# Designing a minibinder for a DUF600 domain-containing protein

The target is a DUF600 domain-containing protein from Rhodobacterales.

Target sequence: MASINNLIQAIVDNEEEFANEWVSFSAIFGIDTKGRPESSNGYLYTHDDYIAIAPDFFAFEDDVAAYLKDIYGNDKLPIKMLVQFDRLSGRYKTEFEDKDDSRWRVRPADINGYIEELRPKFDQ

Starting binder sequence: MDLIDIIEDALDANEDIEDIASDIAEEAPGIRDVEIKPDEERGTLYVAIVVHDGDVAAWYFRYDDD

Modelled complex:
Amino acid sequence: MASINNLIQAIVDNEEEFANEWVSFSAIFGIDTKGRPESSNGYLYTHDDYIAIAPDFFAFEDDVAAYLKDIYGNDKLPIKMLVQFDRLSGRYKTEFEDKDDSRWRVRPADINGYIEELRPKFDQ
Amino acid sequence: MDLIDIIEDALDANEDIEDIASDIAEEAPGIRDVEIKPDEERGTLYVAIVVHDGDVAAWYFRYDDD
């Protein structure tokens, strides 16, 4: 089952910013104990710039839960998930955080600290 | 204190939108603007922050378990 492809498509389908030209995105989801997203933030990258996004996970929380079920089964769920996708290469990456609630948190005092750090960089 | 902690604490304290925005601004003196859009029917909150350098960040939160 290609549940990650379903999740990526759902993210793209449910954010109006993707209607414009874009290259890649990074989306971070906080995960509750039932595998549902409880928070989101991230960036949509264009050729020269970026747009801050907050994916509307209310529209696709079942796709998140399904993907996590495929990966973790009955094991303890992660508390955070990073989804990255590059439209030009078609490549994606997911990363999970099990313990550190501060990982990938954008602080008000340093909101620009992750913009370039999270820009997807896949081997071509 | 992180942004999510600020918001969750404010919601637990039954703060209104302007108080939540003030709490966020107190954490970061470089903040130029804070936009908060609640959706009480869904139990969600959208937050966007703009800093003086023009950088932007946005978050979407579920605060209602049901």

Every structure and binding outcome here is a computed prediction, not a measurement.

## Y to W at position 60

Is changing the binder's Y to W at position 60 favourable or unfavourable for binding? Neither; it is predicted to be neutral.

Either residue, in the binder's third strand, pairs its backbone with target S40 and rests against target A54, D56 and F57. W trades a hydrogen bond to target D56 for one to the backbone of target A54, apparently an even exchange. Y stays.

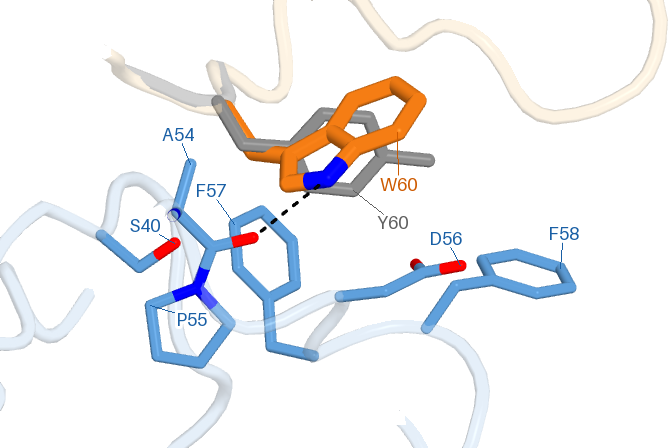
Y to W at binder position 60, with the old side chain in gray, the new one in orange, and target residues including S40, A54, D56 and F57 in blue. The close-ups each come from a single predicted structure, whose polar contacts are dashed; the description keeps to bonds found in a majority of the models.

## A to P at position 57

Should A to P at position 57 be carried forward? No; it is predicted to undermine binding.

Binder A57 lies in the third strand against target I111. With P, the binder cannot be placed reliably on the target. Proline lacks a backbone NH and restricts backbone shape, so it may distort the strand.

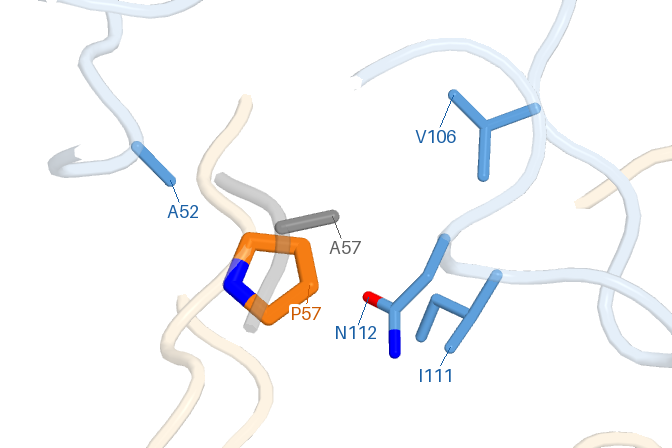
A to P at binder position 57, with target A52, V106, I111 and N112.

## R to V at position 62

Suppose we change R to V at position 62. Is that an upgrade for binding? No, it is a predicted downgrade, and R stays.

Binder R62, in the third strand, hydrogen-bonds to the backbones of target P37 and E38, lies against target E38 and F57, and forms a salt bridge with target E61. The variant's binding geometry is uncertain, but a short, uncharged V could not replace that salt bridge, which may explain the decline.

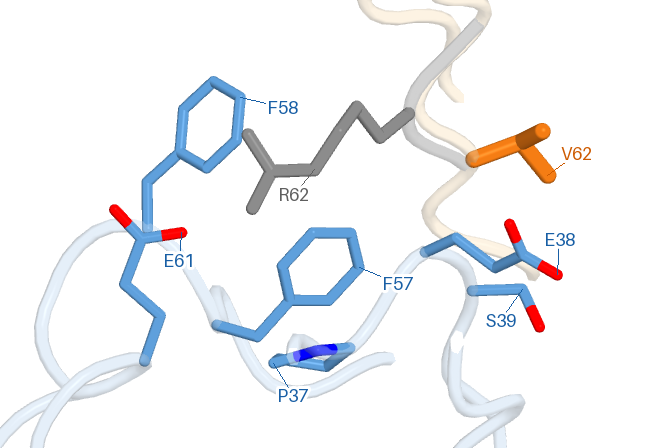
R to V at binder position 62, with target P37, E38, F57 and E61.

## I to V at position 4

Which way does affinity move with I to V at position 4? Nowhere; predicted affinity stays put.

Both side chains reach from the binder's first helix to target R105, so the extra carbon of I seems to matter little. I4 is retained.

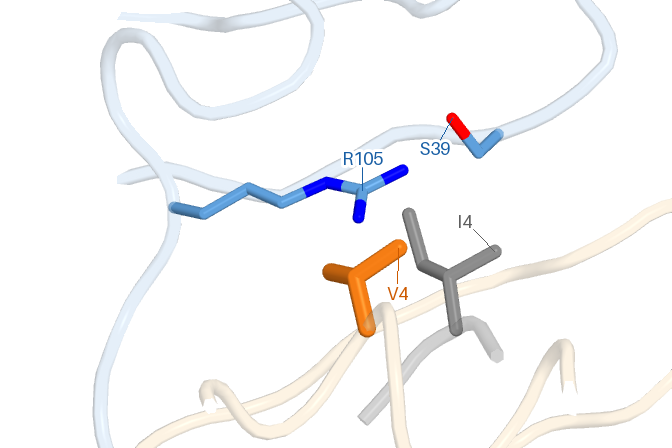
I to V at binder position 4, with target S39 and R105.

## D to E at position 66

After D to E at position 66, does the binder hold the target more or less avidly? Apparently neither; modelled binding looks unchanged.

The binder's terminal D66 only grazes target R36, and E makes no lasting contact, so there is probably little to lose. The starting binder remains the best design so far.

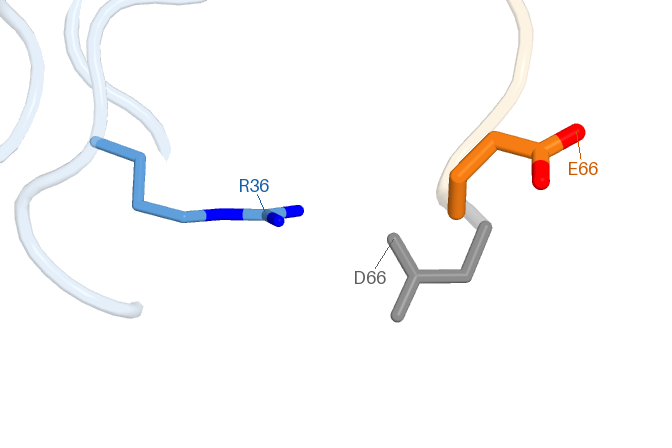
D to E at binder position 66, with target R36.

## Y to R at position 60

If we change Y to R at position 60, should the binder improve? Yes, improvement is expected, and this variant becomes the best design so far.

R keeps the backbone pairing with target S40 and the packing against target D56 and F57. It gives up the hydrogen bond to target D56, and bonds to the backbone of target A54 instead of packing there. Elsewhere, binder I31, R42 and T44 gain packing with target P108, D56 and F57 respectively, while binder V51 leaves target I111.

A flexible, positive side chain may suit the acidic target D56, although no salt bridge appears. The new backbone bond is unlikely to be the whole reason, since W makes it too.

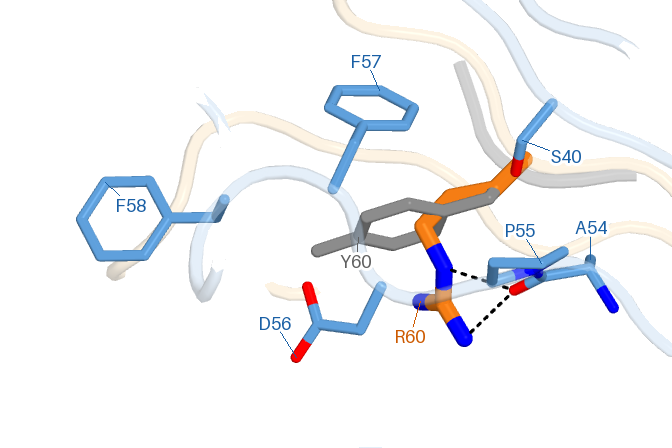
Y to R at binder position 60, with target S40, A54, D56 and F57.

## D to L at position 53, A to N at position 58, R to Q at position 60

Are D to L at position 53, A to N at position 58 and R to Q at position 60 together favourable or unfavourable? They are predicted to be strongly unfavourable, and none is kept.

Beforehand, binder D53 brushes target N112 from a loop, and binder A58 sits lightly against target residues 40 to 42 and 52 to 54. Afterwards, no dependable arrangement emerges. N might crowd that space, or Q might disturb the contacts of binder R60, but no single change can be blamed.

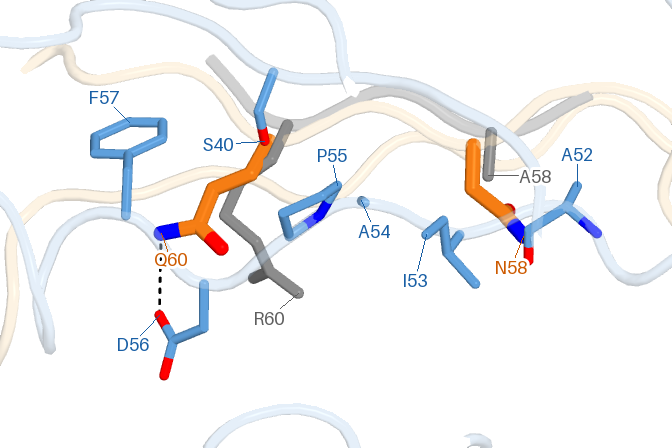
R to Q at binder position 60 and A to N at position 58, with target S40, A52, A54, D56 and F57.

## R to F at position 42, Y to F at position 46, D to E at position 65

Should R to F at position 42, Y to F at position 46 and D to E at position 65 be adopted? No; together they weaken predicted binding.

In a binder loop, F42 still meets target F58 but loses the packing and salt bridge with target D56. Binder F46, in the second strand, still touches target A54, while binder E65 lacks the old salt bridge to target R36. Binder V51 shifts from target P108 to I111, and binder I31 and T44 lose target P108 and F57. These combined losses may account for the decline.

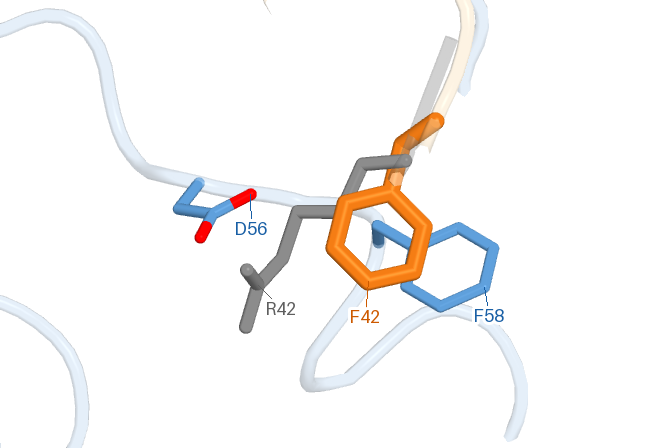
R to F at binder position 42, with target D56 and F58.

## I to L at position 4

Would I to L at position 4 be an upgrade? No, the prediction is more of a wash, so I stays.

Like I and V, L leans on target R105. This helix position seems indifferent to the shape of these hydrophobic side chains.

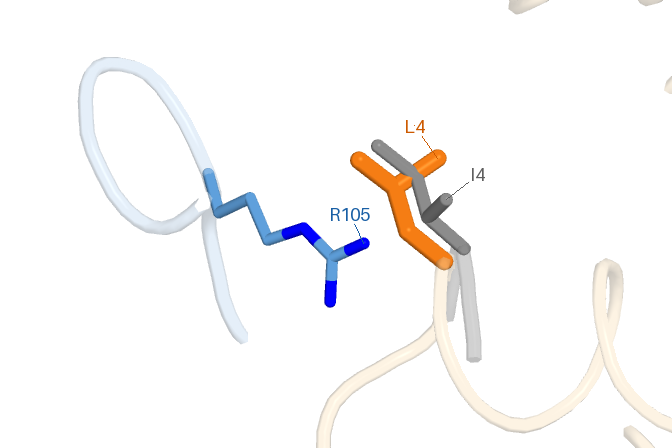
I to L at binder position 4, with target R105.

## E to L at position 8, R to H at position 42, V to I at position 56

Where does affinity go with E to L at position 8, R to H at position 42 and V to I at position 56? Computed affinity stays about level, and the changes are set aside.

Binder position 8 loses a faint contact with target R105. Binder H42 keeps target F58 but loses D56, and binder I56 keeps target Y50 and A52 but drops a backbone hydrogen bond to Y43. Binder I4, T44 and Y46 also lose packing, and acidic binder residues approach target D56 and D101. The contacts do not explain why this costs so little, but the salt bridge at position 42 appears dispensable here.

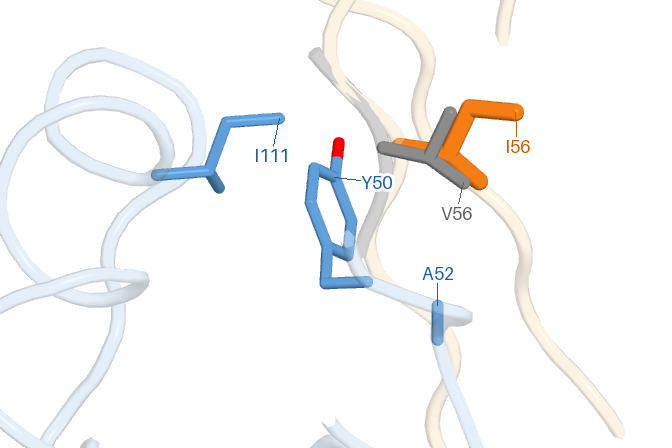
V to I at binder position 56, with target Y50, A52 and I111.

## D to I at position 2

After D to I at position 2, is binding more or less avid? Neither, according to the prediction, and D stays.

In the binder's opening loop, I loses the salt bridge to target R105 but still lies against it. Nonpolar contact with the arginine's long stem may be enough.

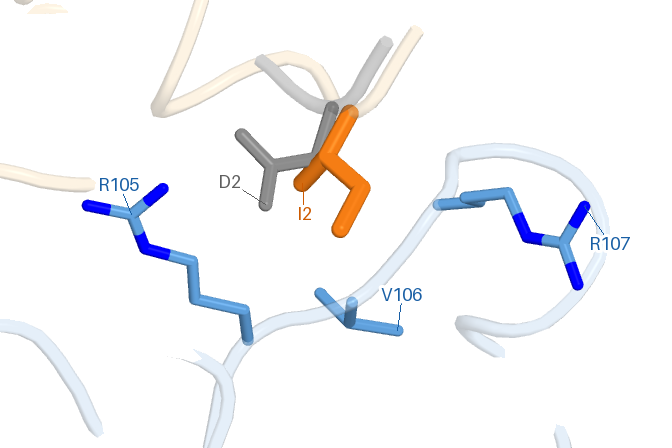
D to I at binder position 2, with target R105, V106 and R107.

## T to Y at position 44

Should we expect improvement from T to Y at position 44? No, expect no meaningful change; T is retained.

From the binder's second strand, T touches target F57, and the larger Y reaches target F58 as well. However, binder R42 and A57 lose their packing with target D56 and I111, possibly cancelling any benefit.

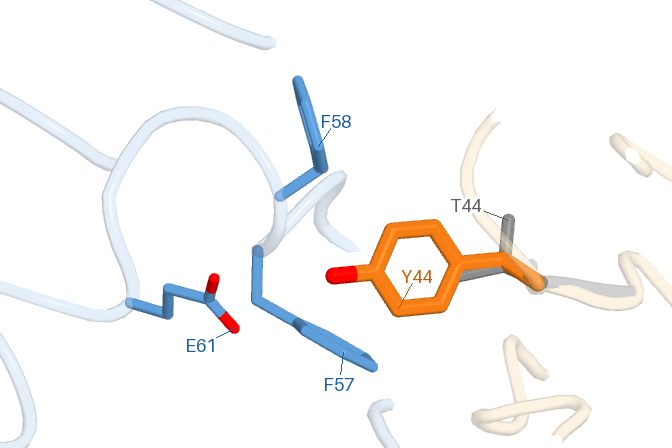
T to Y at binder position 44, with target F57, F58 and E61.

## I to L at position 4, R to H at position 42, F to V at position 61

Do I to L at position 4, R to H at position 42 and F to V at position 61 favour or disfavour binding? Neither; the modelled effect is neutral, and they are not kept.

Binder position 4 moves from target R105 to S39, which the smaller binder V61 now only skims. Binder H42 holds target F58 and replaces the salt bridge to target D56 with a hydrogen bond. Binder L3 gains backbone pairing with target V106 and packing with R107 and I111, while binder I31 and V51 lose target P108 and binder I49 loses target I111. Gains and losses may balance.

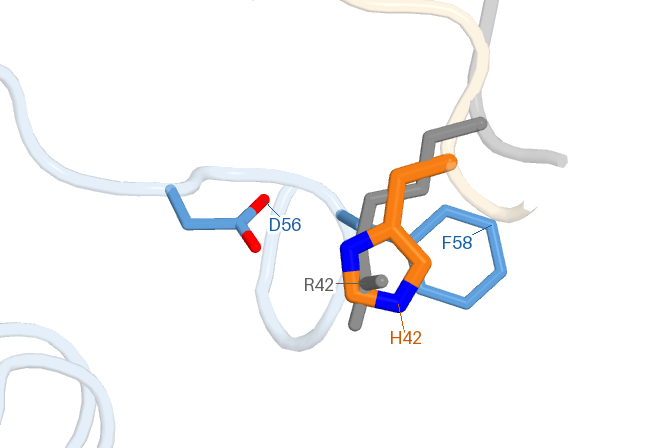
R to H at binder position 42, with target D56 and F58.

## R to H at position 60

Is R to H at position 60 worth adopting? It is optional; predicted binding seems unaffected, and R stays.

H preserves the hydrogen bonds to the backbones of target S40 and A54, and packs with target A54 and F57 instead of D56 and F57. Binder R42 and A57 lose packing with target D56 and I111. Because H is usually uncharged, a full positive charge seems unnecessary, and the contacts leave the advantage over Y unexplained.

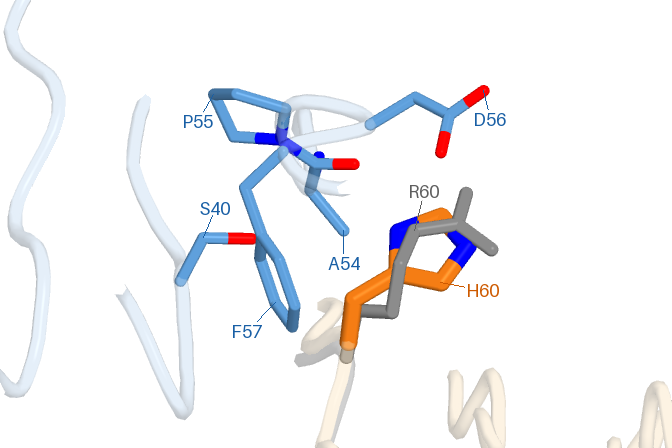
R to H at binder position 60, with target S40, A54, D56 and F57.

## A to V at position 57

Suppose we change A to V at position 57. Is that an upgrade? Yes, a predicted upgrade, giving a new best design so far.

A rests against target I111, whereas V only lightly touches target Y43, A52 and I111, so direct packing does not explain the gain. V favours strand structure and may steady the third strand, where P probably disrupts it.

Elsewhere, binder D2 gains target R107, and binder L3 gains target I111 and backbone pairing with V106. Binder I31, I49 and V51 lose packing. A similar rearrangement occurs in the neutral variant containing V61, so it may not be the cause.

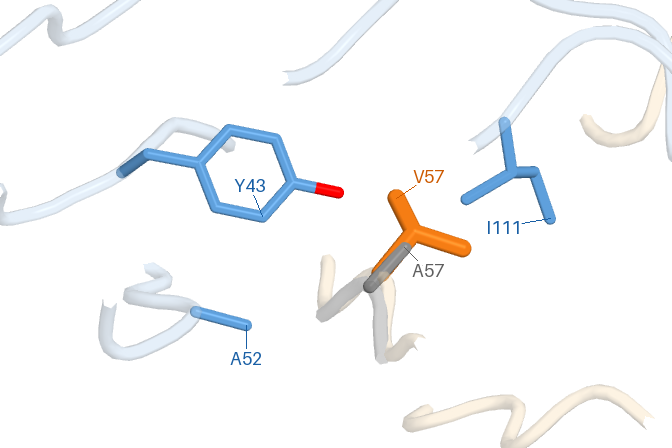
A to V at binder position 57, with target Y43, A52 and I111.

## G to E at position 30, G to R at position 43, W to F at position 59

Which way does affinity move with G to E at position 30, G to R at position 43 and W to F at position 59? Predicted affinity moves upward, and all three are kept.

In a binder loop, E30 reaches target P108 and A109, where G has no stable contact. Binder position 43 makes no lasting contact either way, binder F59 meets target N41 just as W does, and binder A58 settles against target A52. The added packing may help, as may replacing flexible glycines, but the contributions cannot be separated.

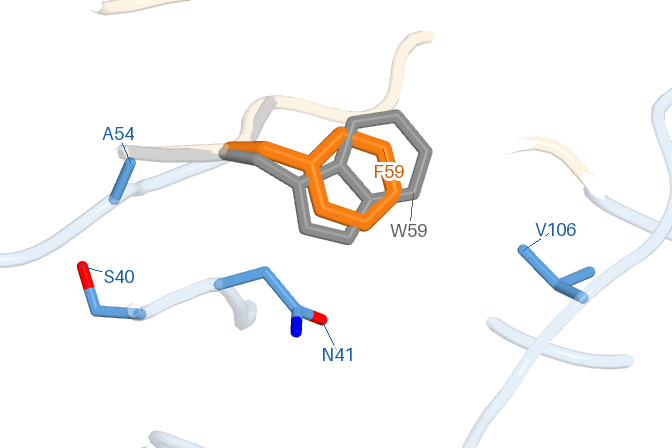
W to F at binder position 59, with target S40, N41, A54 and V106.

## The resulting design

The best design overall combines Y to R at position 60, A to V at position 57, G to E at position 30, G to R at position 43 and W to F at position 59. It is predicted to bind far better than the start, with a confidently modelled interface.

Final binder sequence: MDLIDIIEDALDANEDIEDIASDIAEEAPEIRDVEIKPDEERRTLYVAIVVHDGDVVAFRFRYDDD

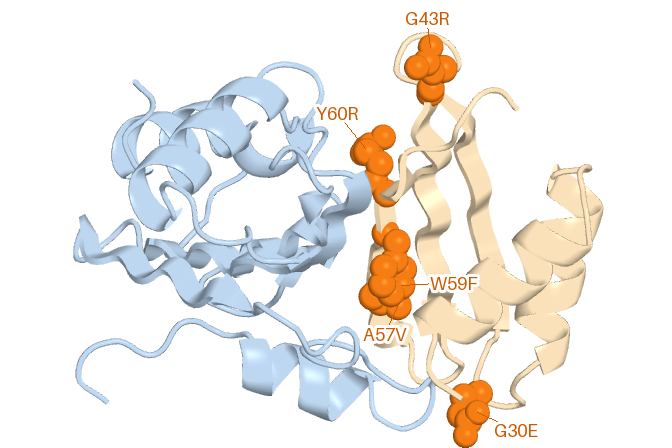
The final complex, with the target in pale blue, the binder in pale orange, and side chains that differ from the start as orange spheres.

## What this target wants from a binder

The predictions favour an interface built on binder strand positions 55 to 62. At one end, binder D55 and V56 hydrogen-bond to target Y50; at the other, binder R60 and R62 pair with the backbones of target S40 and E38. The preferred side chains are a strand-forming V at 57, R or H over the bulkier Y or W at 60, and a long, positive R at 62 that reaches target E61. The best design also has a small A at 58 and an aromatic F at 59, though neither is tested alone.

Beside the strand, hydrophobic binder L3, I6, A28 and I31 join E30 around target P108. The edges look more tolerant: binder position 2 accepts D or I and position 4 accepts I, V or L against target R105, while position 44 accepts T or Y against target F57.

The predictions argue against P at binder position 57 and V at 62. They also disfavour combining binder F42, F46 and E65, and most strongly the combination of L53, N58 and Q60.